Side-chain recognition between a minibinder and a UPF0234 protein

The target is the UPF0234 protein CFH19_01064 from Pseudomonadota, or possibly one domain of it: MASFDIVNRLDYQEIDNAIGNTIREIENRYDFKGSKSSLQRKEKEFIIITEDELKLNQIHGLIISHLVKRKVDPLCISKKNIEKISGSKLRQIYTLIEGIDQSIAKDIVSKIKKLKIKVQVKINGNELRVEGKKKDDLQYVMQTINESNLKIPIQFTNFRD

The starting design is a minibinder of 67 residues: SEHFTPEEEDRRLDGLARAMVEAMFRARSPAELRRALEGLVANFSRSLRDDARINAKLVMNYFIANQ

Structure prediction before any mutation:
């Protein structure tokens, strides 16, 4: 009986590295000269403070590029509200998405059951476990999930025989 | 595989992300935005190594999911 886990685990060090690279690029770019932009992670929030929406959008693109360069799936951030704050500045919050919420977990279970192969799928907290006798069936499950265009990052781990 | 140095591929990825941000400003509808983003990825991917293509698709999937 073989098994694996379906997870969404965040690499906070690589996320912070991507933020740091973005900050360094902003500090060295001509088109940000004189900008008073800040980028900071606090727990599961990522916060951008800058002067206007043009700079927010530019920093957004830089963050996505640096996440991908660090092998971090940018679906780990979810864009939230923009707030006007003192000093005529804008604050943009992103939420870091860790784990698999129940709605997405149920969608994954449904997709696996539609394959009509002999595998067991269990929801275990914010993760899933898939078990089966045939490794080819487990590989087919992983391929199906990779192709399903989920709105969160997914990793397959904890492979057992 | 197409041949670019890693530094050239990084610069091209930065250019792709910038173009996608610009498409978000210009697009008048979600359908127009999706078409523009898919076109950018298709043109970007024709001349790059497989890992750069994976990175370009990750960028596109993010912007599509968050439109």
């Amino acid at each position: 009986m073989a098994s694996f886990d379906i997870v969404n685990r965040l690499d906070y060090q690589e996320i912070d590295n991507a933020i740091g690279n973005t900050i360094r690029e902003i500090e060295n770019r001509y088109d940000f000269k004189g900008s008073k932009s800040s980028l900071q992670r606090k727990e599961k929030e990522f916060i951008i403070i800058t002067e206007d929406e043009l700079k927010l959008n530019q920093i957004h693109g830089l963050i996505i590029s640096h996440l991908v360069k660090r092998k971090v799936d940018p679906l780990c951030i979810s864009k939230k509200n923009i707030e006007k704050i003192s000093g005529s500045k804008l604050r943009q919050i992103y939420t870091l998405i860790e784990g698999i919420d129940q709605s997405i977990a149920k969608d994954i279970v449904s997709k696996i059951k539609k394959l009509k192969i002999k595998v067991q799928v269990k929801i275990n907290g914010n993760e899933l476990r898939v078990e089966g006798k045939k490794k080819d069936d487990l590989q087919y499950v992983m391929q199906t999930i990779n192709e399903s265009n989920l709105k969160i990052p997914i990793q397959f781990t904890n492979f057992r025989d | 595989s197409e041949h670019f140095t890693p530094e050239e591929e990084d610069r091209r990825l930065d250019g792709l992300a910038r173009a996608m941000v610009e498409a978000m400003f210009r697009a008048r509808s979600p359908a127009e935005l999706r078409r523009a983003l898919e076109g950018l990825v298709a043109n970007f991917s024709r001349s790059l190594r497989d890992d750069a293509r994976i990175n370009a698709k990750l960028v596109m999937n993010y912007f599509i999911a968050n439109q």

The site is a mostly helical surface of the target, where H60, G61, I64, S65, V68 and K69 lie along one helix, with P74 and L75 nearby and the charged E25, R29, K71 and D73 around them. The binder meets it with its first and third helices. From the first, D10 and L13 rest against target K69, A17 against G61 and V21 against N57, while D14 forms a hydrogen bond to S65 and a salt bridge to K69. From the third, N55 touches target V68, V59 and F63 touch I64, and Y62 lies among several mostly nonpolar residues.

All structures and binding effects described here come from computation, not experiment. Each candidate is made from the working design, the best found up to that point, and is compared with it.

The first candidate carries N61I, in the binder's third helix, and is predicted to impair binding. The original asparagine only grazes target L75, and the isoleucine variant cannot be placed on the target with confidence. So faint a contact does not explain the loss, and the starting sequence remains the working design.

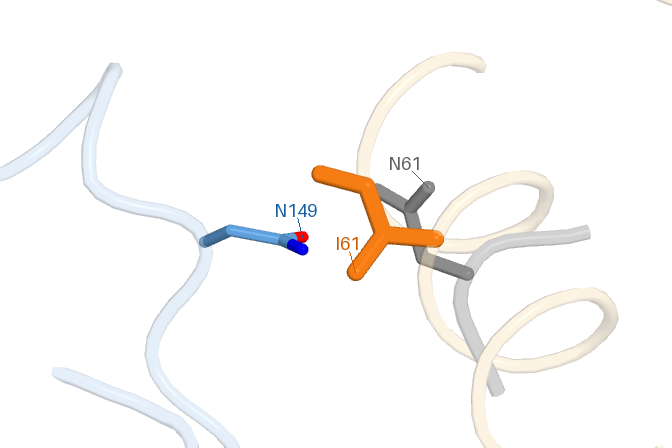
N61I near target N149, with the old side chain in gray, the new one in orange and the target in blue. Only one of the repeated predictions is pictured each time, with dashes for its possible hydrogen bonds; a bond that most other predictions lack is treated as absent in the text.

A17M and L58I together are also predicted to impair binding. Binder A17 sits against target G61, while L58 lightly brushes V68, D73 and P74; after the mutations, the binder's position is uncertain. An alanine facing a glycine lets helices approach closely, so a longer side chain may be hard to accommodate, but either mutation could be responsible. Neither is kept.

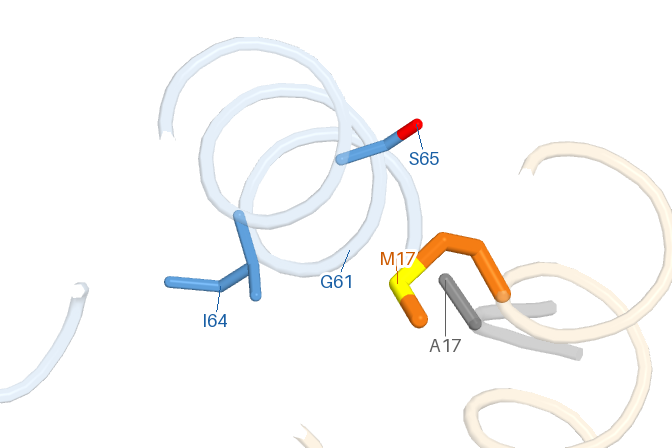
A17M beside target G61, I64 and S65.

With Y62R, the prediction is again impaired binding. The binder's tyrosine makes a hydrogen bond to target H60 and packs against H60, I64, P74, L75 and I77, whereas arginine yields no reliable arrangement of the complex. A flexible, charged side chain is probably a poor substitute for a flat ring in these largely nonpolar surroundings. Tyrosine stays.

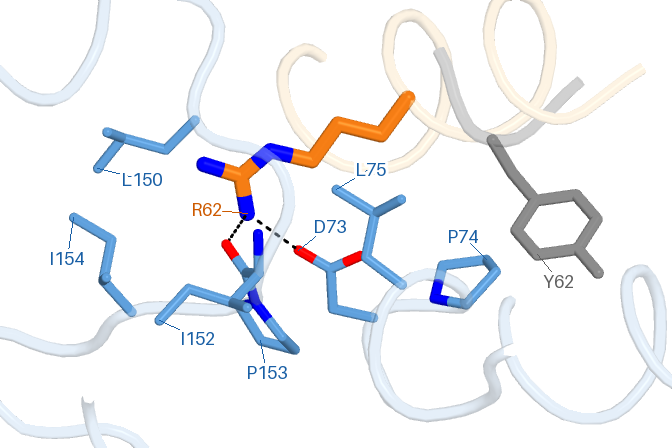
Y62R with target D73, P74, L75 and the nearby L150, I152, P153 and I154.

D14E, which lengthens an acidic side chain in the first helix, is predicted to leave binding about the same. The glutamate loses the hydrogen bond to target S65 and the salt bridge to K69, yet remains near the like charge of E25. Binder L13 also slips off K69. The aspartate's bonds may be worth less than they appear, as often happens when polar groups can interact with water instead. The mutation is not adopted.

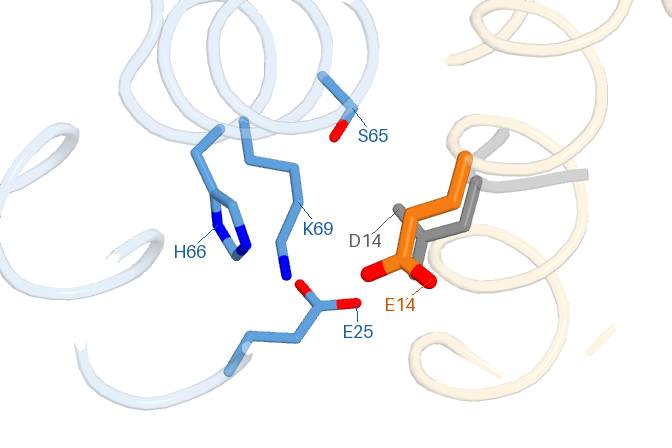
D14E among target E25, S65, H66 and K69.

Pairing R12L with N55S makes little difference to predicted binding. Binder position 12 has no lasting target contact with either residue, and serine at 55 touches target V68 as asparagine did. Elsewhere, binder D51 gains a salt bridge to K71, L58 meets D73 and V59 meets V68, while L13 leaves K69. These changes bring no net benefit, and the working design stands.

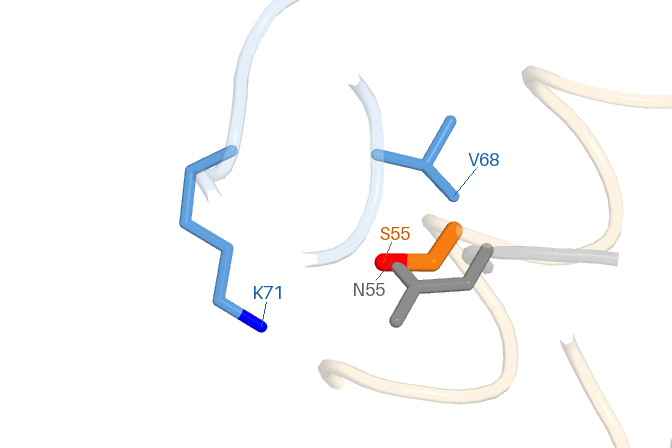
N55S next to target V68 and K71.

L40M, in the binder's second helix, is predicted to improve binding. Neither leucine nor methionine here makes steady contact with the target, but binder L58 and V59 now both pack against target V68. The effect appears indirect: a change within the binder may adjust how its third helix is presented. This candidate becomes the working design.

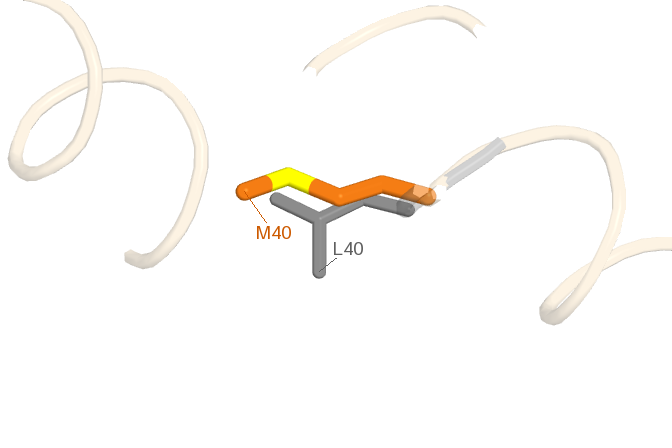
L40M, with no target residue close enough to be drawn.

The combination of N55S and Y62L is predicted to impair binding severely. It replaces the asparagine on target V68 and the tyrosine that links H60 to the nonpolar patch around P74, and no dependable binding geometry emerges. Because N55S was tolerated in an earlier pair, suspicion falls on the loss of the tyrosine, although this candidate does not separate the two. Both are discarded.

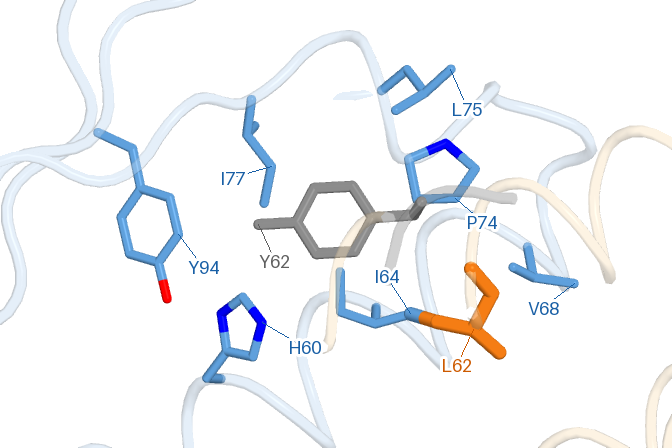
Y62L among target H60, I64, V68, P74, L75, I77 and Y94.

Making D14L and V59L together is predicted to impair binding, and the working design is unchanged. Binder D14 had polar partners in target S65 and K69, and V59 fitted against I64 and V68; the variant's contacts cannot be assigned with confidence. Leucine may be ill suited to the polar setting at 14, too large at 59, or both.

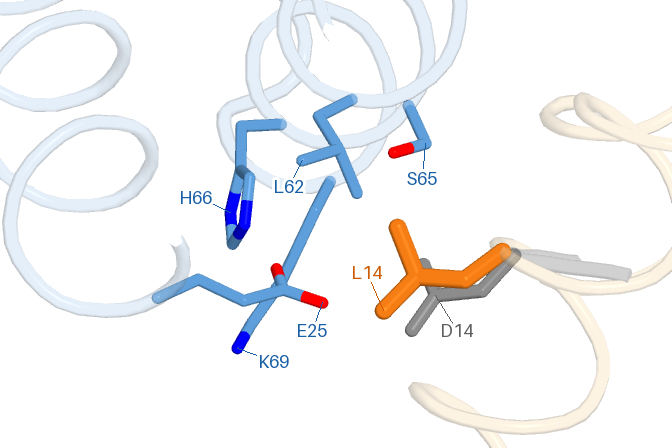
D14L facing target E25, L62, S65, H66 and K69.

A candidate with E2D and F25L is predicted to improve binding. Binder position 2 lies in a loop and stays clear of the target in both forms. At position 25, in the first helix, phenylalanine packed against target N57, which the smaller leucine scarcely reaches. The contacts do not account for the gain, and neither mutation can be credited alone. Both pass into the working design.

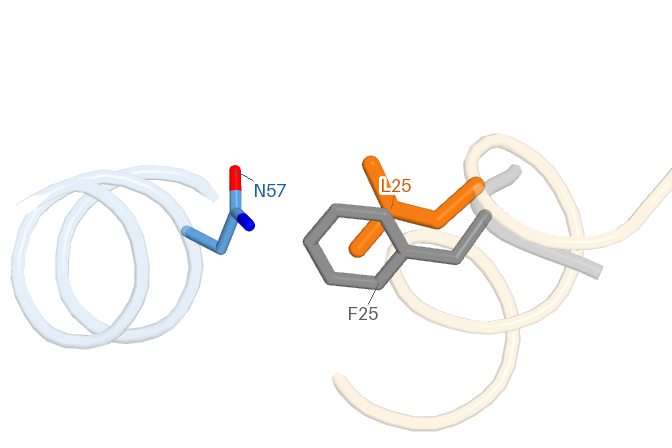
F25L beside target N57.

Y62I on its own is predicted to impair binding greatly. The tyrosine's hydrogen bond to target H60 and its broad packing give way to a complex with no well-defined arrangement. Isoleucine is hydrophobic but short and branched, so the inference is that nonpolar character is not enough here: the ring's reach, its shape or its hydroxyl also matters. Tyrosine is retained.

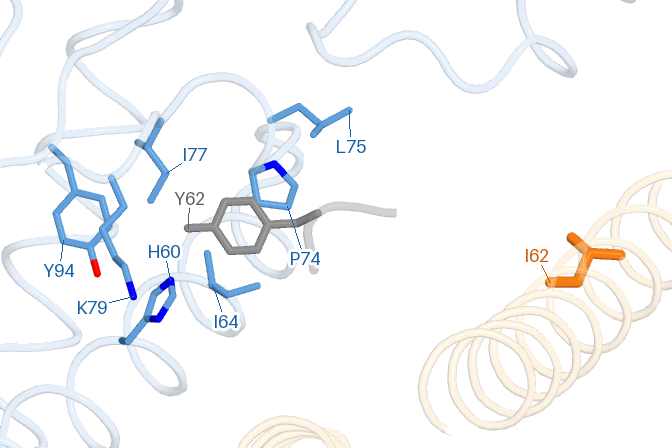
Y62I, laid onto the earlier design's pose, with target H60, I64, P74, L75, I77, K79 and Y94.

Shortening a third-helix side chain with L58V is predicted to impair binding. Valine still packs against target V68, as leucine did, and adds P74. Binder D10 gains a backbone hydrogen bond to K69 and D14 touches target L62, but L13 loses V68. The contacts give no clear cause, and they show that added contacts need not mean a better design. Leucine stays.

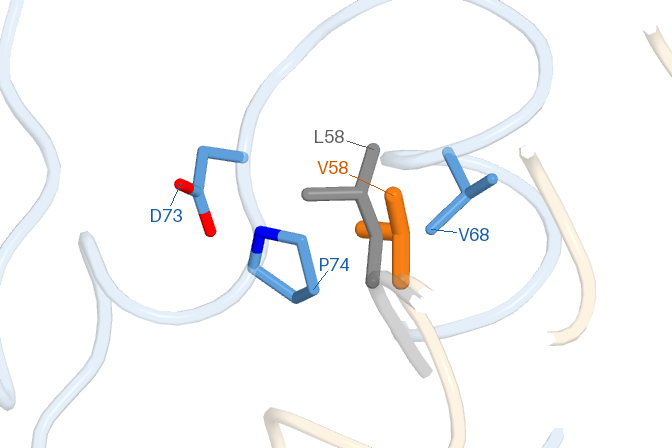
L58V near target V68, D73 and P74.

For Y62F with A65K, the prediction is strongly impaired binding, and the binder's placement becomes unreliable. Phenylalanine keeps the ring but lacks the hydroxyl available for bonding to target H60. Lysine puts a long, positive side chain where alanine just reached target L75 and K151, the latter also positive. Either could do harm, so the result does not establish that the hydroxyl is essential. The pair is rejected.

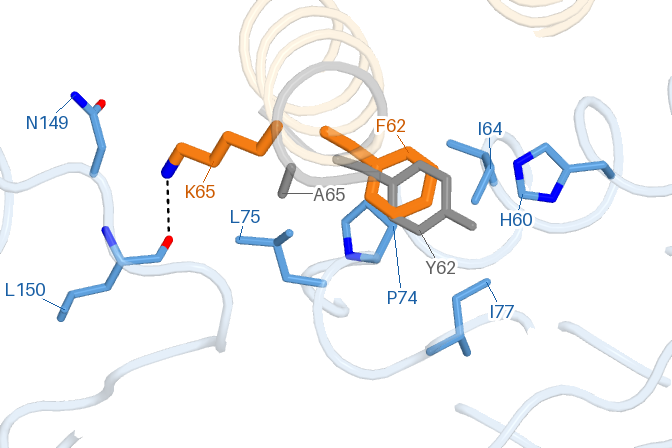
Y62F and A65K with target H60, I64, P74, L75, I77, N149 and L150.

D14S combined with A65G is likewise predicted to impair binding sharply, leaving no trustworthy model of the interface. Serine removes the negative charge that faced target K69. Glycine removes the methyl group near L75 and K151 and tends to loosen a helix. Their separate effects are unknown, and neither is carried forward.

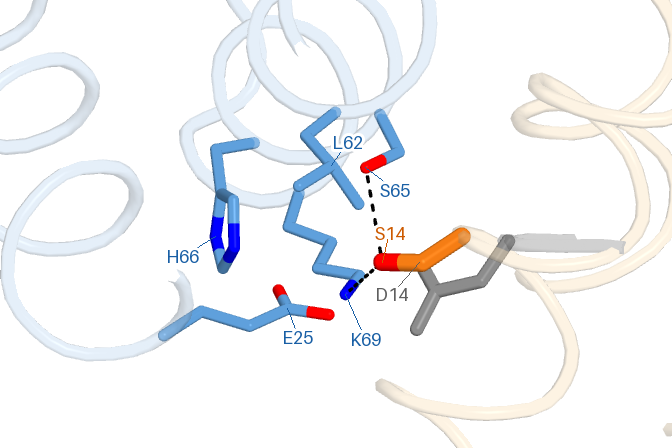
D14S among target E25, L62, S65, H66 and K69.

Two first-helix mutations, D14L and V21L, are together predicted to impair binding heavily. Aspartate's bonds to target S65 and K69 are no longer possible, the valine that met N57 is enlarged, and the complex cannot be modelled confidently. Every candidate that removes the charge at 14 has fared poorly, while glutamate was tolerated. This suggests a preference for an acid, though each removal came with a second mutation. The working design stands.

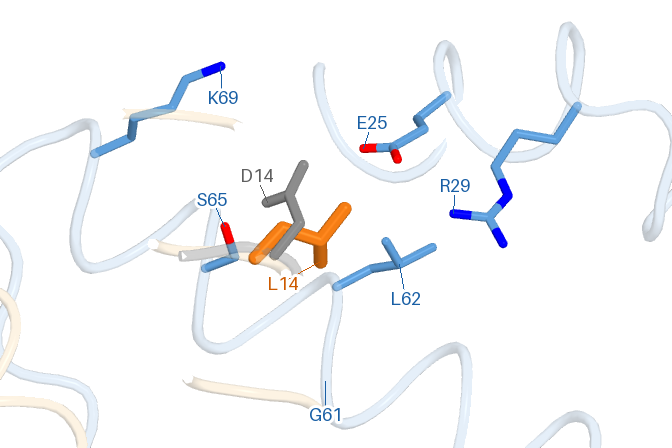
D14L with target E25, R29, G61, L62, S65 and K69.

N55F, in the third helix, is predicted to improve binding greatly. Asparagine touched only target V68, whereas phenylalanine packs against V68, K69 and K71. Lysines have long hydrocarbon stems beneath their charged tips, and together with the valine these plausibly make a good seat for a large nonpolar side chain.

The binder also shifts on the target. Its D10 trades packing against K69 for a salt bridge, A17 reaches K69, and R18 forms a salt bridge with E25. Binder L13 leaves V68, and D14 moves away from the like charge of E25. The benefit may therefore come from both the local packing and the new orientation. N55F joins the working design.

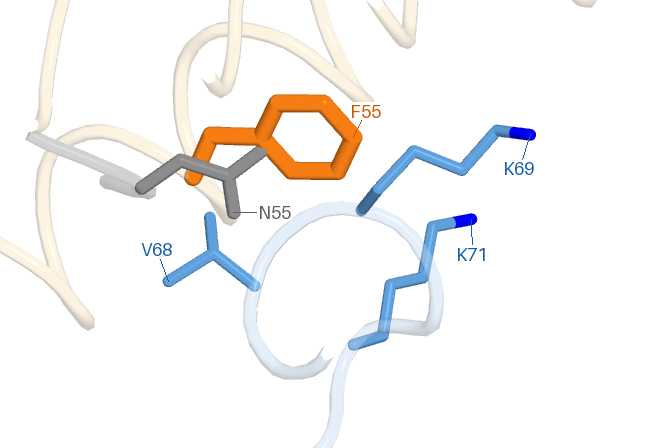
N55F against target V68, K69 and K71.

Introducing L25F and F55M together leaves predicted binding essentially unchanged. Binder position 25 goes from brushing target G61 to packing against H60 and G61, while methionine at 55 keeps V68 but loses the lysines. Binder A17 gains S65, and L58 loses V68 and P74. Gains at one position may offset losses at the other, or methionine may simply be an adequate nonpolar substitute. L25 and F55 remain.

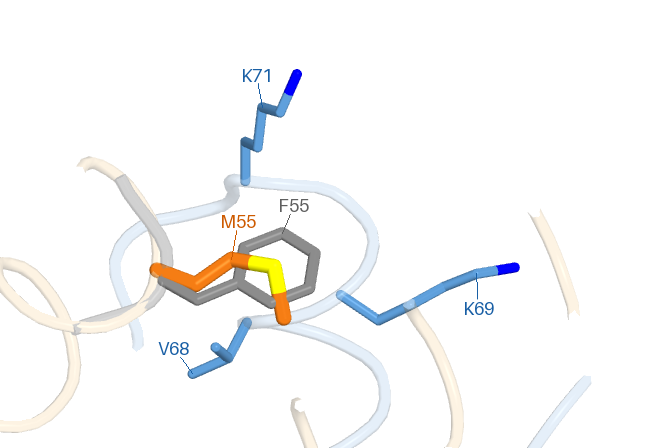
F55M beside target V68, K69 and K71.

I54E is predicted to have no appreciable effect on binding. Isoleucine in the binder's third helix packs against target K71, and glutamate preserves that packing while adding a salt bridge. The lysine already pairs with binder D51, so another acid may add little once the cost of shedding water is paid. The mutation is not taken up.

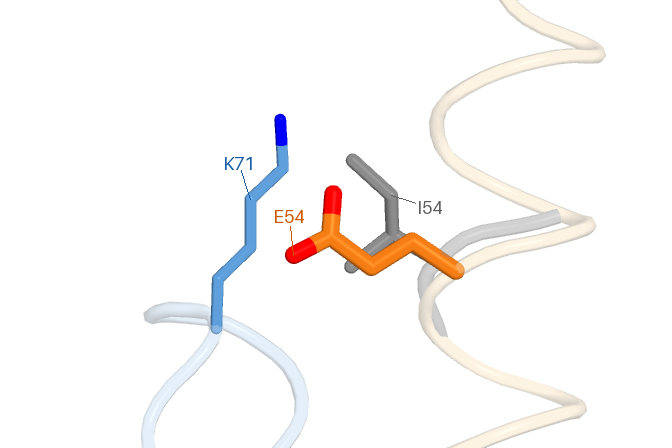
I54E next to target K71.

With D51Q and A65G, predicted binding again holds about level. Glutamine at binder position 51 still packs against target K71, with a hydrogen bond replacing the salt bridge. Alanine at 65 had packed against L75 and K151 and made a backbone hydrogen bond to K151, whereas glycine barely reaches either. Neither original residue seems indispensable in this orientation, but the working design keeps both.

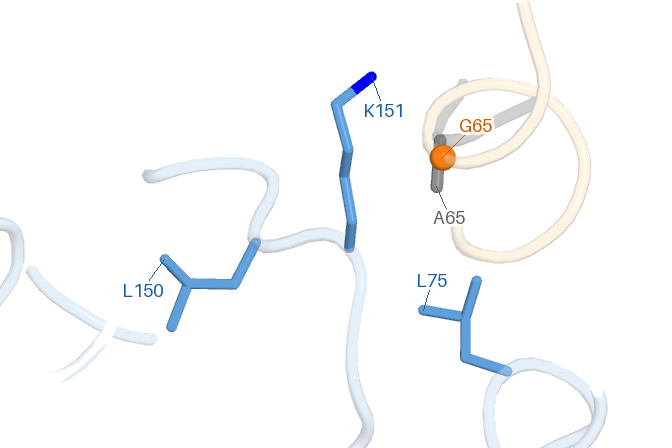
A65G near target L75, L150 and K151.

A17E is predicted to impair binding. The binder's alanine packs against target V68 and K69. Glutamate keeps K69 and packs against S65 with a hydrogen bond, but gives up V68, while binder D14 regains a salt bridge to K69. The new polar bonds apparently do not pay for fitting a larger, charged group into a close contact. This agrees with the earlier, less direct evidence from methionine, and alanine stays.

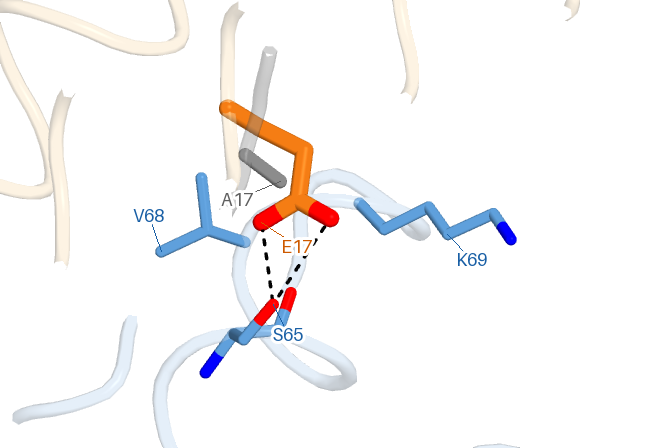
A17E among target S65, V68 and K69.

The best design overall carries E2D, F25L, L40M and N55F. It has a confidently modelled interface and is predicted to bind far better than the starting design: SDHFTPEEEDRRLDGLARAMVEAMLRARSPAELRRALEGMVANFSRSLRDDARIFAKLVMNYFIANQ

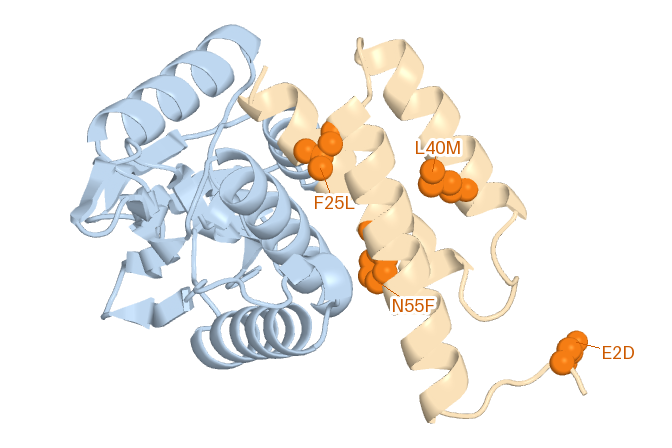
The whole final complex, with the target in pale blue, the binder in pale orange and the side chains that differ from the start as orange spheres.

For this target, the predictions chiefly favor two anchors on the binder's third helix. Position 55 is best served by a large nonpolar side chain over target V68 and the stems of K69 and K71, with phenylalanine the best-supported choice. Position 62 favors tyrosine, bonded to target H60 and packed against I64, P74 and L75; every candidate that replaced it fared worse. Between the anchors, leucine is preferred to valine at 58, and V59 adds packing on target V68. On the first helix, the predictions favor a small alanine at 17, and the best design sets V21 against target G61, I64 and S65.

Complementary charges surround this core, with binder D10 facing target K69, R18 facing E25 and D51 facing K71. An acid at 14 is the cautious choice, although it makes no steady contact in the final model. Positions away from the interface, such as 40, can also matter. The predictions discourage replacing Y62, enlarging A17, putting isoleucine at 61, or expecting an extra salt bridge to improve binding by itself.